User: The target is 2-iminobutanoate/2-iminopropanoate deaminase from Pseudomonadota.

Target sequence: MKNDVRLVDSHTHDRPFSHASIVGPWIFTKGTAGYNPETGQFPLYIRDQTSQCMKNLANILKECDATFADVVKVNVYLVNVDDYDAVNEVYLKAMNGHKPARCCVGVAALPSKNENMKIEMIAYKKELA

Starting minibinder: MPAALLDQLRRNLRERLAEGFRPPDPQSFYADAVARFSPEDQRLVAELDNRELVAVVDEVWRQ

Predicted structure:
Amino acid sequence: MKNDVRLVDSHTHDRPFSHASIVGPWIFTKGTAGYNPETGQFPLYIRDQTSQCMKNLANILKECDATFADVVKVNVYLVNVDDYDAVNEVYLKAMNGHKPARCCVGVAALPSKNENMKIEMIAYKKELA
Amino acid sequence: MPAALLDQLRRNLRERLAEGFRPPDPQSFYADAVARFSPEDQRLVAELDNRELVAVVDEVWRQ
């Protein structure tokens, strides 16, 4: 078996994971939260956290030469399931009409203080298919 | 200590409205009020539960 896993952005010091793993045409993003790297904090409101989360995901996909249009599976994790509609509103706008298969679940907690939602994505790079 | 920070946040929010500040959304309203804290108190506020902070901002936002 050949080892052809490529790890994207290994420059996040002190973190035990990369932004994404790439195997052939398949891209697997890390679990991505709404952390704002410019402020060092999570936005206070869930819509603002979701907006930041989608921006962070777009940047990770860009590092993989991909966009949201290449996404085939999404997993959404919410600390409070009552945030579902607010998260969906922001998510749908960012996805710009692309509706890949998705799972959304409530979880007991996420690792960081005030981290209220997290998303991971699987993408398939069109030009390789 | 958390109650004192929340009280100060409430006062900052109200003072800014009285000064004529009209933020476009609650997130920027909060950010403006927090910027008036010392750097140390800004760090302490960031460690508070967002639900408690939201409750204070929403209280003043609705007036």

Every structure and binding outcome here comes from computation, not measurement.

In the first round, does L48P+V57R reduce the binder's predicted affinity?

Reply: Yes, predicted affinity falls sharply. In the starting design, our reference, loop residue L48 hydrogen-bonds through its backbone to target N114, and V57 in helix 4 rests against target Y45. The variant has no reliable placement on the target. Proline may distort the loop, or arginine may suit the aromatic contact poorly.

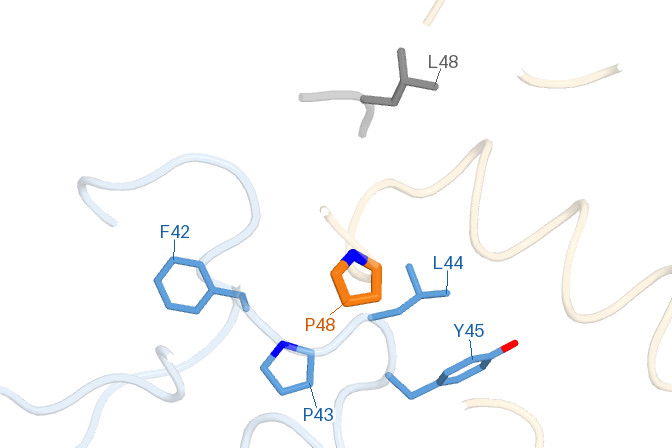
L48P overlaid on the earlier pose near target F42, P43, L44 and Y45, with the old side chain gray, the new one orange and target residues blue. In every panel, a dashed line is a polar contact in that particular model; the discussion ignores those that don't recur across predictions.

User: Good or bad for binding: Q27Y+L53F?

Reply: Very bad, by prediction. Binder Q27 in helix 2 hydrogen-bonds to the backbone of target L44 and Y45, while L53 in helix 4 leans on that same leucine. No convincing complex emerges with the aromatic replacements, perhaps because they crowd the site and remove glutamine's amide.

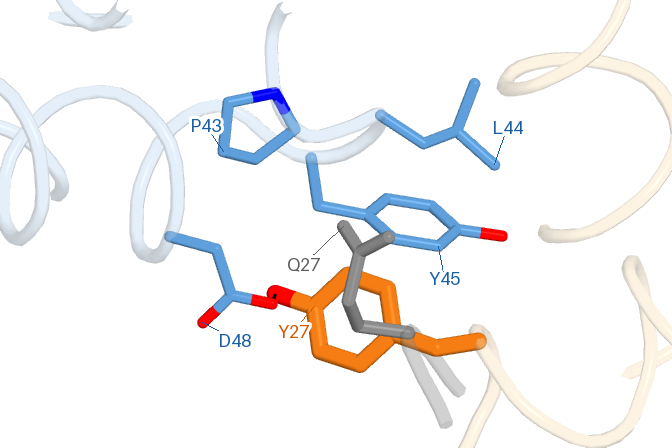
Q27Y beside target P43, L44, Y45 and D48.

User: Predict the consequence of L48T+V54I for target engagement.

Reply: Probably stronger engagement, and this becomes the reference. Binder T48 keeps the backbone bond to target N114, and I54 in helix 4 covers target L44 and Y45 as valine does. Threonine might favor the loop's shape, or isoleucine might fit more snugly, but the unchanged contacts leave the cause open.

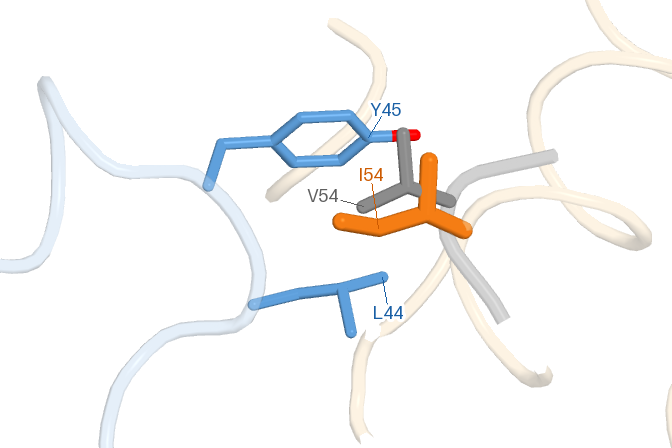
V54I with target L44 and Y45.

User: Weaker or stronger: the binder with T48N+L53I?

Reply: Weaker in the prediction, so neither swap stays. Binder N48 still bonds to target N114, and I53 still meets target L44. The contacts don't explain the decline, though moving the side chain's branch point at 53 could alter the fit.

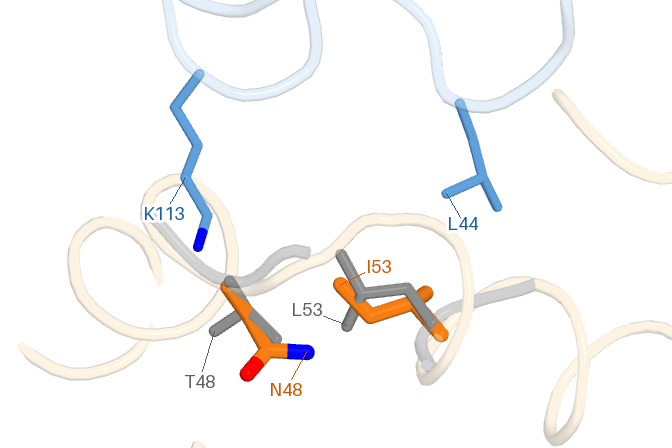
T48N+L53I near target L44 and K113.

User: Does P39E+I54A reduce affinity?

Reply: No, computed affinity seems steady, and the reference stands. Binder position 39 in helix 3 has no lasting target contact either way. A54 still reaches target L44 and Y45, although binder A46 loses its contact with target Q41. A large side chain at 54 appears dispensable in this pairing.

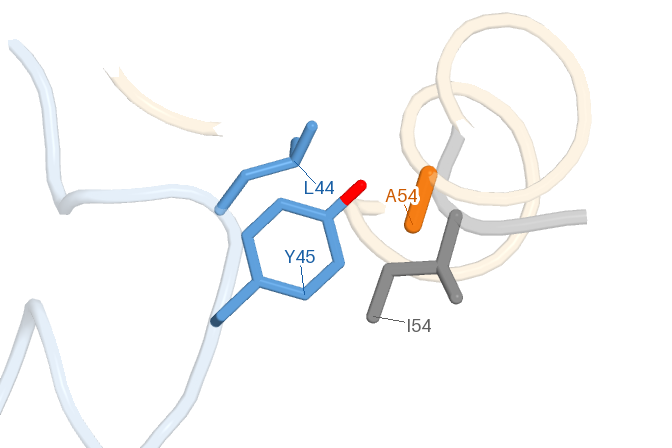
I54A next to target L44 and Y45.

User: Good or bad for binding: T48M+I54V?

Reply: Bad, as modelled, so T48 and I54 stay. Binder M48 retains the backbone bond to target N114, V54 touches target L44 and Y45, and binder V57 even gains contact with that tyrosine. This echoes the third round's preference for T48 with I54, again without separating them.

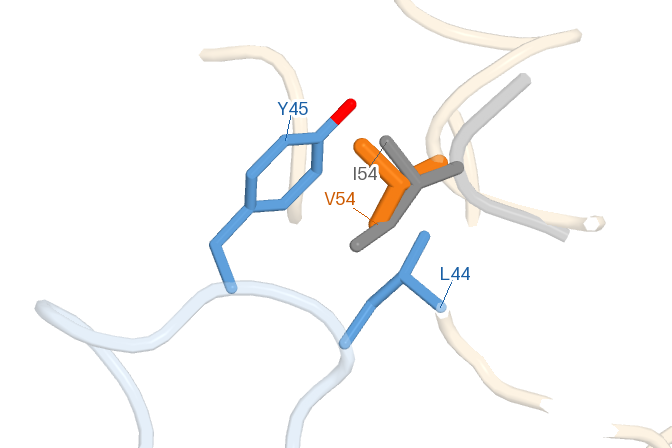
I54V alongside target L44 and Y45.

User: Predict what Q27H+D58A does to engagement.

Reply: Engagement is expected to be far weaker. In the reference, Q27 bonds to the backbone of target L44 and Y45, and D58 in helix 4 also hydrogen-bonds to that tyrosine. Histidine changes the bonding geometry and alanine has no polar side chain, which may be why the variant cannot be placed with confidence.

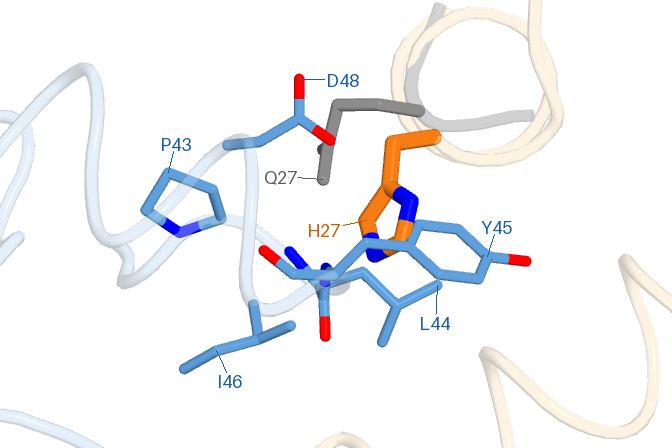
Q27H overlaid on the earlier pose, with target P43, L44, Y45, I46 and D48.

User: Weaker or stronger with P26T+D49T?

Reply: Much weaker, the prediction says, with no dependable bound arrangement. Binder P26 in helix 2 lies against target Y45, while loop residue D49 only grazes target K113 and N114. Proline rings pair well with aromatic faces, and aspartate can stabilize the start of a helix, so either loss could matter.

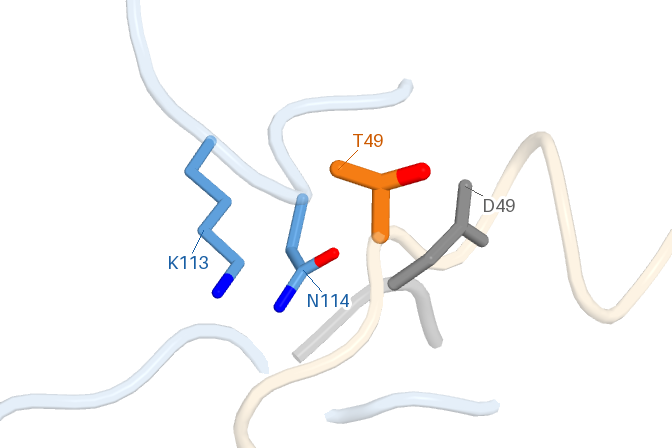
D49T near target K113 and N114.

User: Does Q42R+V45A reduce affinity?

Reply: No, predicted affinity increases, and both swaps join the reference. Both lie in binder helix 3. Q42 brushes target Q41, whereas R42 has no persistent contact. Conversely, A45 gains a faint touch on target Q41 that V45 lacks. These marginal contacts don't account for the gain.

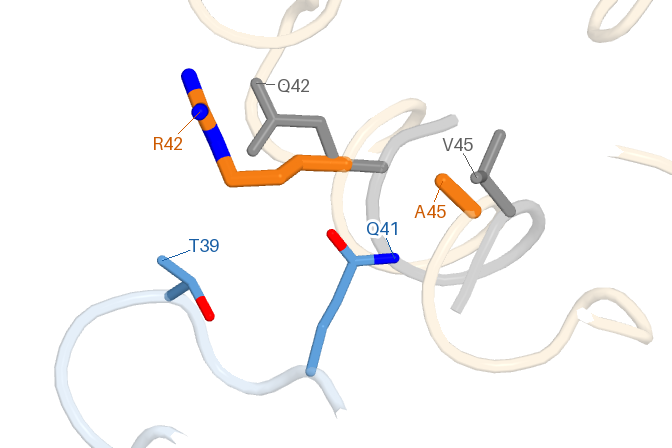
Q42R+V45A with target T39 and Q41.

User: Good or bad for binding: Y30I+A45T?

Reply: Predicted to be very bad. Binder Y30 in helix 2 hydrogen-bonds to target Q41 and presses against target L44, while A45 only skims that glutamine. The variant finds no trustworthy pose. Losing tyrosine's ring and hydroxyl is a plausible cause, though threonine could also unsettle helix 3.

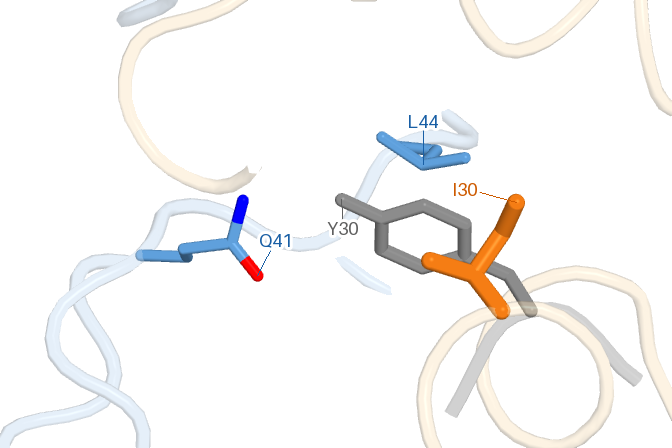
Y30I overlaid on the earlier pose beside target Q41 and L44.

User: What consequence do you predict for Q27E+D49S?

Reply: Probably weaker engagement. Binder E27 preserves the bonds to the backbone of target L44 and Y45, but brings a negative charge close to target D48. Binder S49, like aspartate, hardly reaches target K113 and N114. Repulsion is a reasonable explanation, despite a new bond from binder R42's backbone to target Q41.

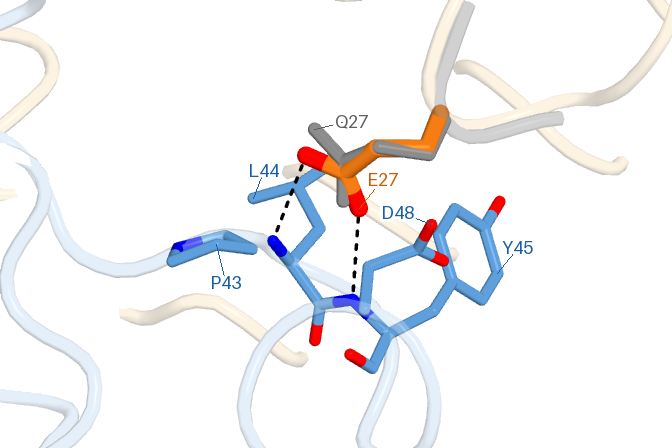
Q27E among target P43, L44, Y45 and D48.

User: Weaker or stronger: the binder with Q27A+N50D?

Reply: Far weaker, as computed. Binder A27 touches only target Y45, giving up glutamine's hydrogen bonds. In binder helix 4, N50 bonds to target N114 and the backbone of target P43. D50 keeps only its own backbone bond to N114 from that set and adds a bond to target N116. Binder Y30 also loses its bond to target Q41. Both amides can donate hydrogen bonds, which the replacement side chains ordinarily cannot.

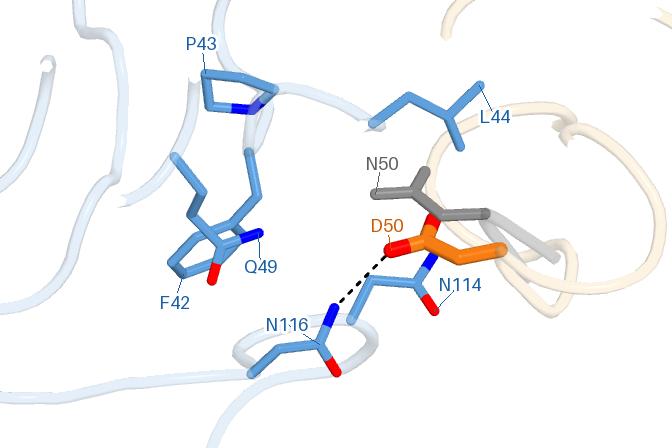
N50D with target F42, P43, L44, Q49, N114 and N116.

User: Does T48E+A55P reduce affinity?

Reply: Yes, modelled affinity decreases. Binder E48 maintains the backbone bond to target N114, and binder E47 gains one to target K113. Binder position 55 makes no steady contact before or after. The contacts offer no clear cause, but proline may strain helix 4.

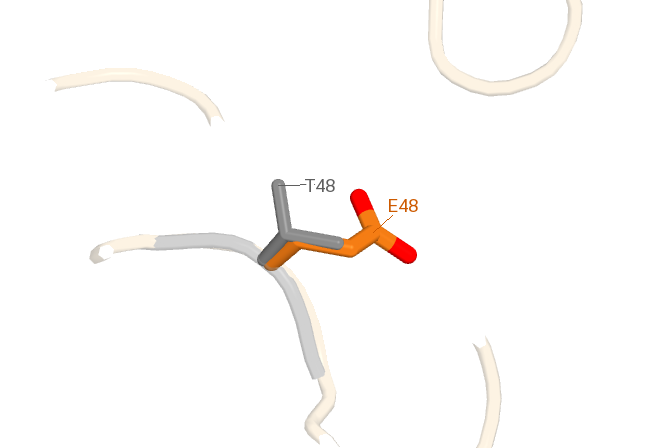
T48E, with no target residue close enough to draw.

User: Good or bad for binding: T48Y+N50T?

Reply: Very bad in the prediction. Binder Y48 retains the backbone bond to target N114. T50 still sits against target L44 and N114 but loses all of asparagine's hydrogen bonds, and binder Y30 loses its bond to target Q41. New backbone bonds from binder R42 and A46 apparently fail to compensate. Threonine may be too short to replace the amide at 50.

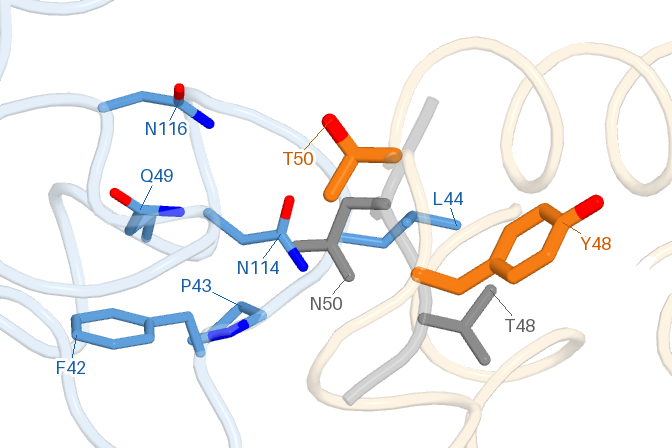
T48Y+N50T near target F42, P43, L44, Q49, N114 and N116.

User: Predict the effect of F29L+A31E on engagement.

Reply: Stronger engagement is expected, making this the reference. In binder helix 2, E31 reaches target T39, where alanine has no stable contact. Position 29 stays off the interface with either side chain. Glutamate's extra reach may help, though an internal effect of L29 is also possible.

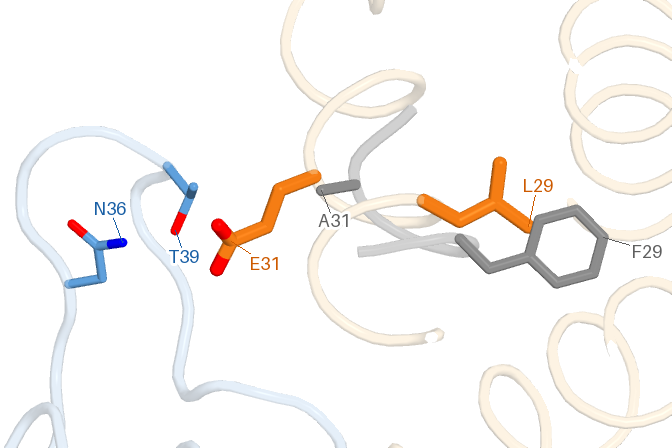
F29L+A31E with target N36 and T39.

User: Weaker or stronger with Q27L+A46R?

Reply: Much weaker, by prediction. Binder L27 contacts target L44 and D48 but cannot reproduce glutamine's bonds to the target backbone. In helix 3, R46 settles against target Q41, which alanine only brushes. Meanwhile, binder Y30 stops packing against Q41, and binder N50 loses its bond to target P43. Nonpolar contact seems a poor substitute for the amide at 27, though arginine may share the blame.

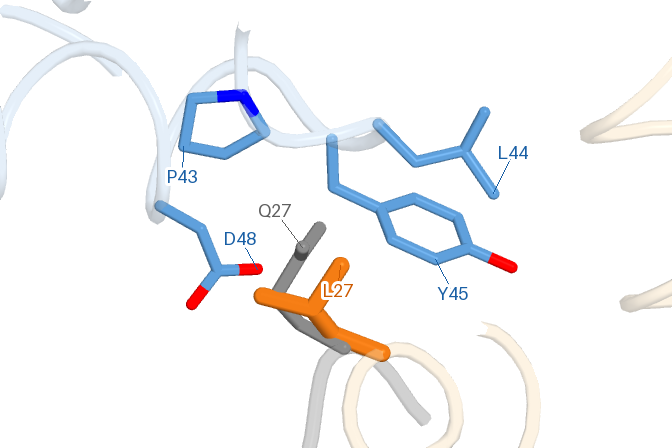
Q27L beside target P43, L44, Y45 and D48.

User: Which design comes out best, and what does this target want?

Reply: The best carries L48T+V54I, Q42R+V45A and F29L+A31E, and is predicted to bind far better than the start, with a confidently modelled interface.

Final sequence: MPAALLDQLRRNLRERLAEGFRPPDPQSLYEDAVARFSPEDRRLAAETDNRELIAVVDEVWRQ

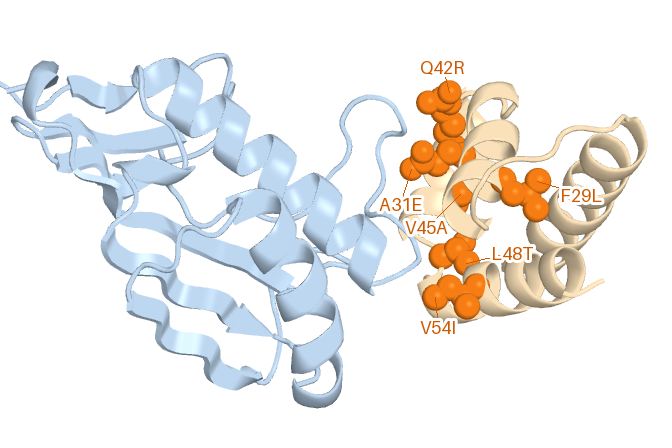
The whole final complex, with the target pale blue, the binder pale orange and side chains that differ from the start as orange spheres.

The predictions favor nonpolar cover over target L44 and Y45, surrounded by well-placed hydrogen bonds. Binder P26, Y30, L53 and I54 supply the cover, with D58 bonding to target Y45 and Y30 to target Q41. Position 54 also tolerates alanine in the pairing tried.

Neutral amides are favored at binder 27 and 50. Q27 bonds to the backbone of target L44 and Y45, and N50 links target P43 and N114. Every variant replacing either fares worse, though always alongside another swap.

At the edges, the favored binder has E31 and V34 against target T39, R42 bonded to the backbone of target E38, and a small alanine at 45. It keeps threonine at 48, although the bond from there to target N114 uses the binder's backbone. Because the gains come in pairs, no single swap earns the credit.

The predictions argue against losing either amide, adding negative charge near target D48, removing the rings at binder 26 and 30, or introducing proline at binder 48 or 55.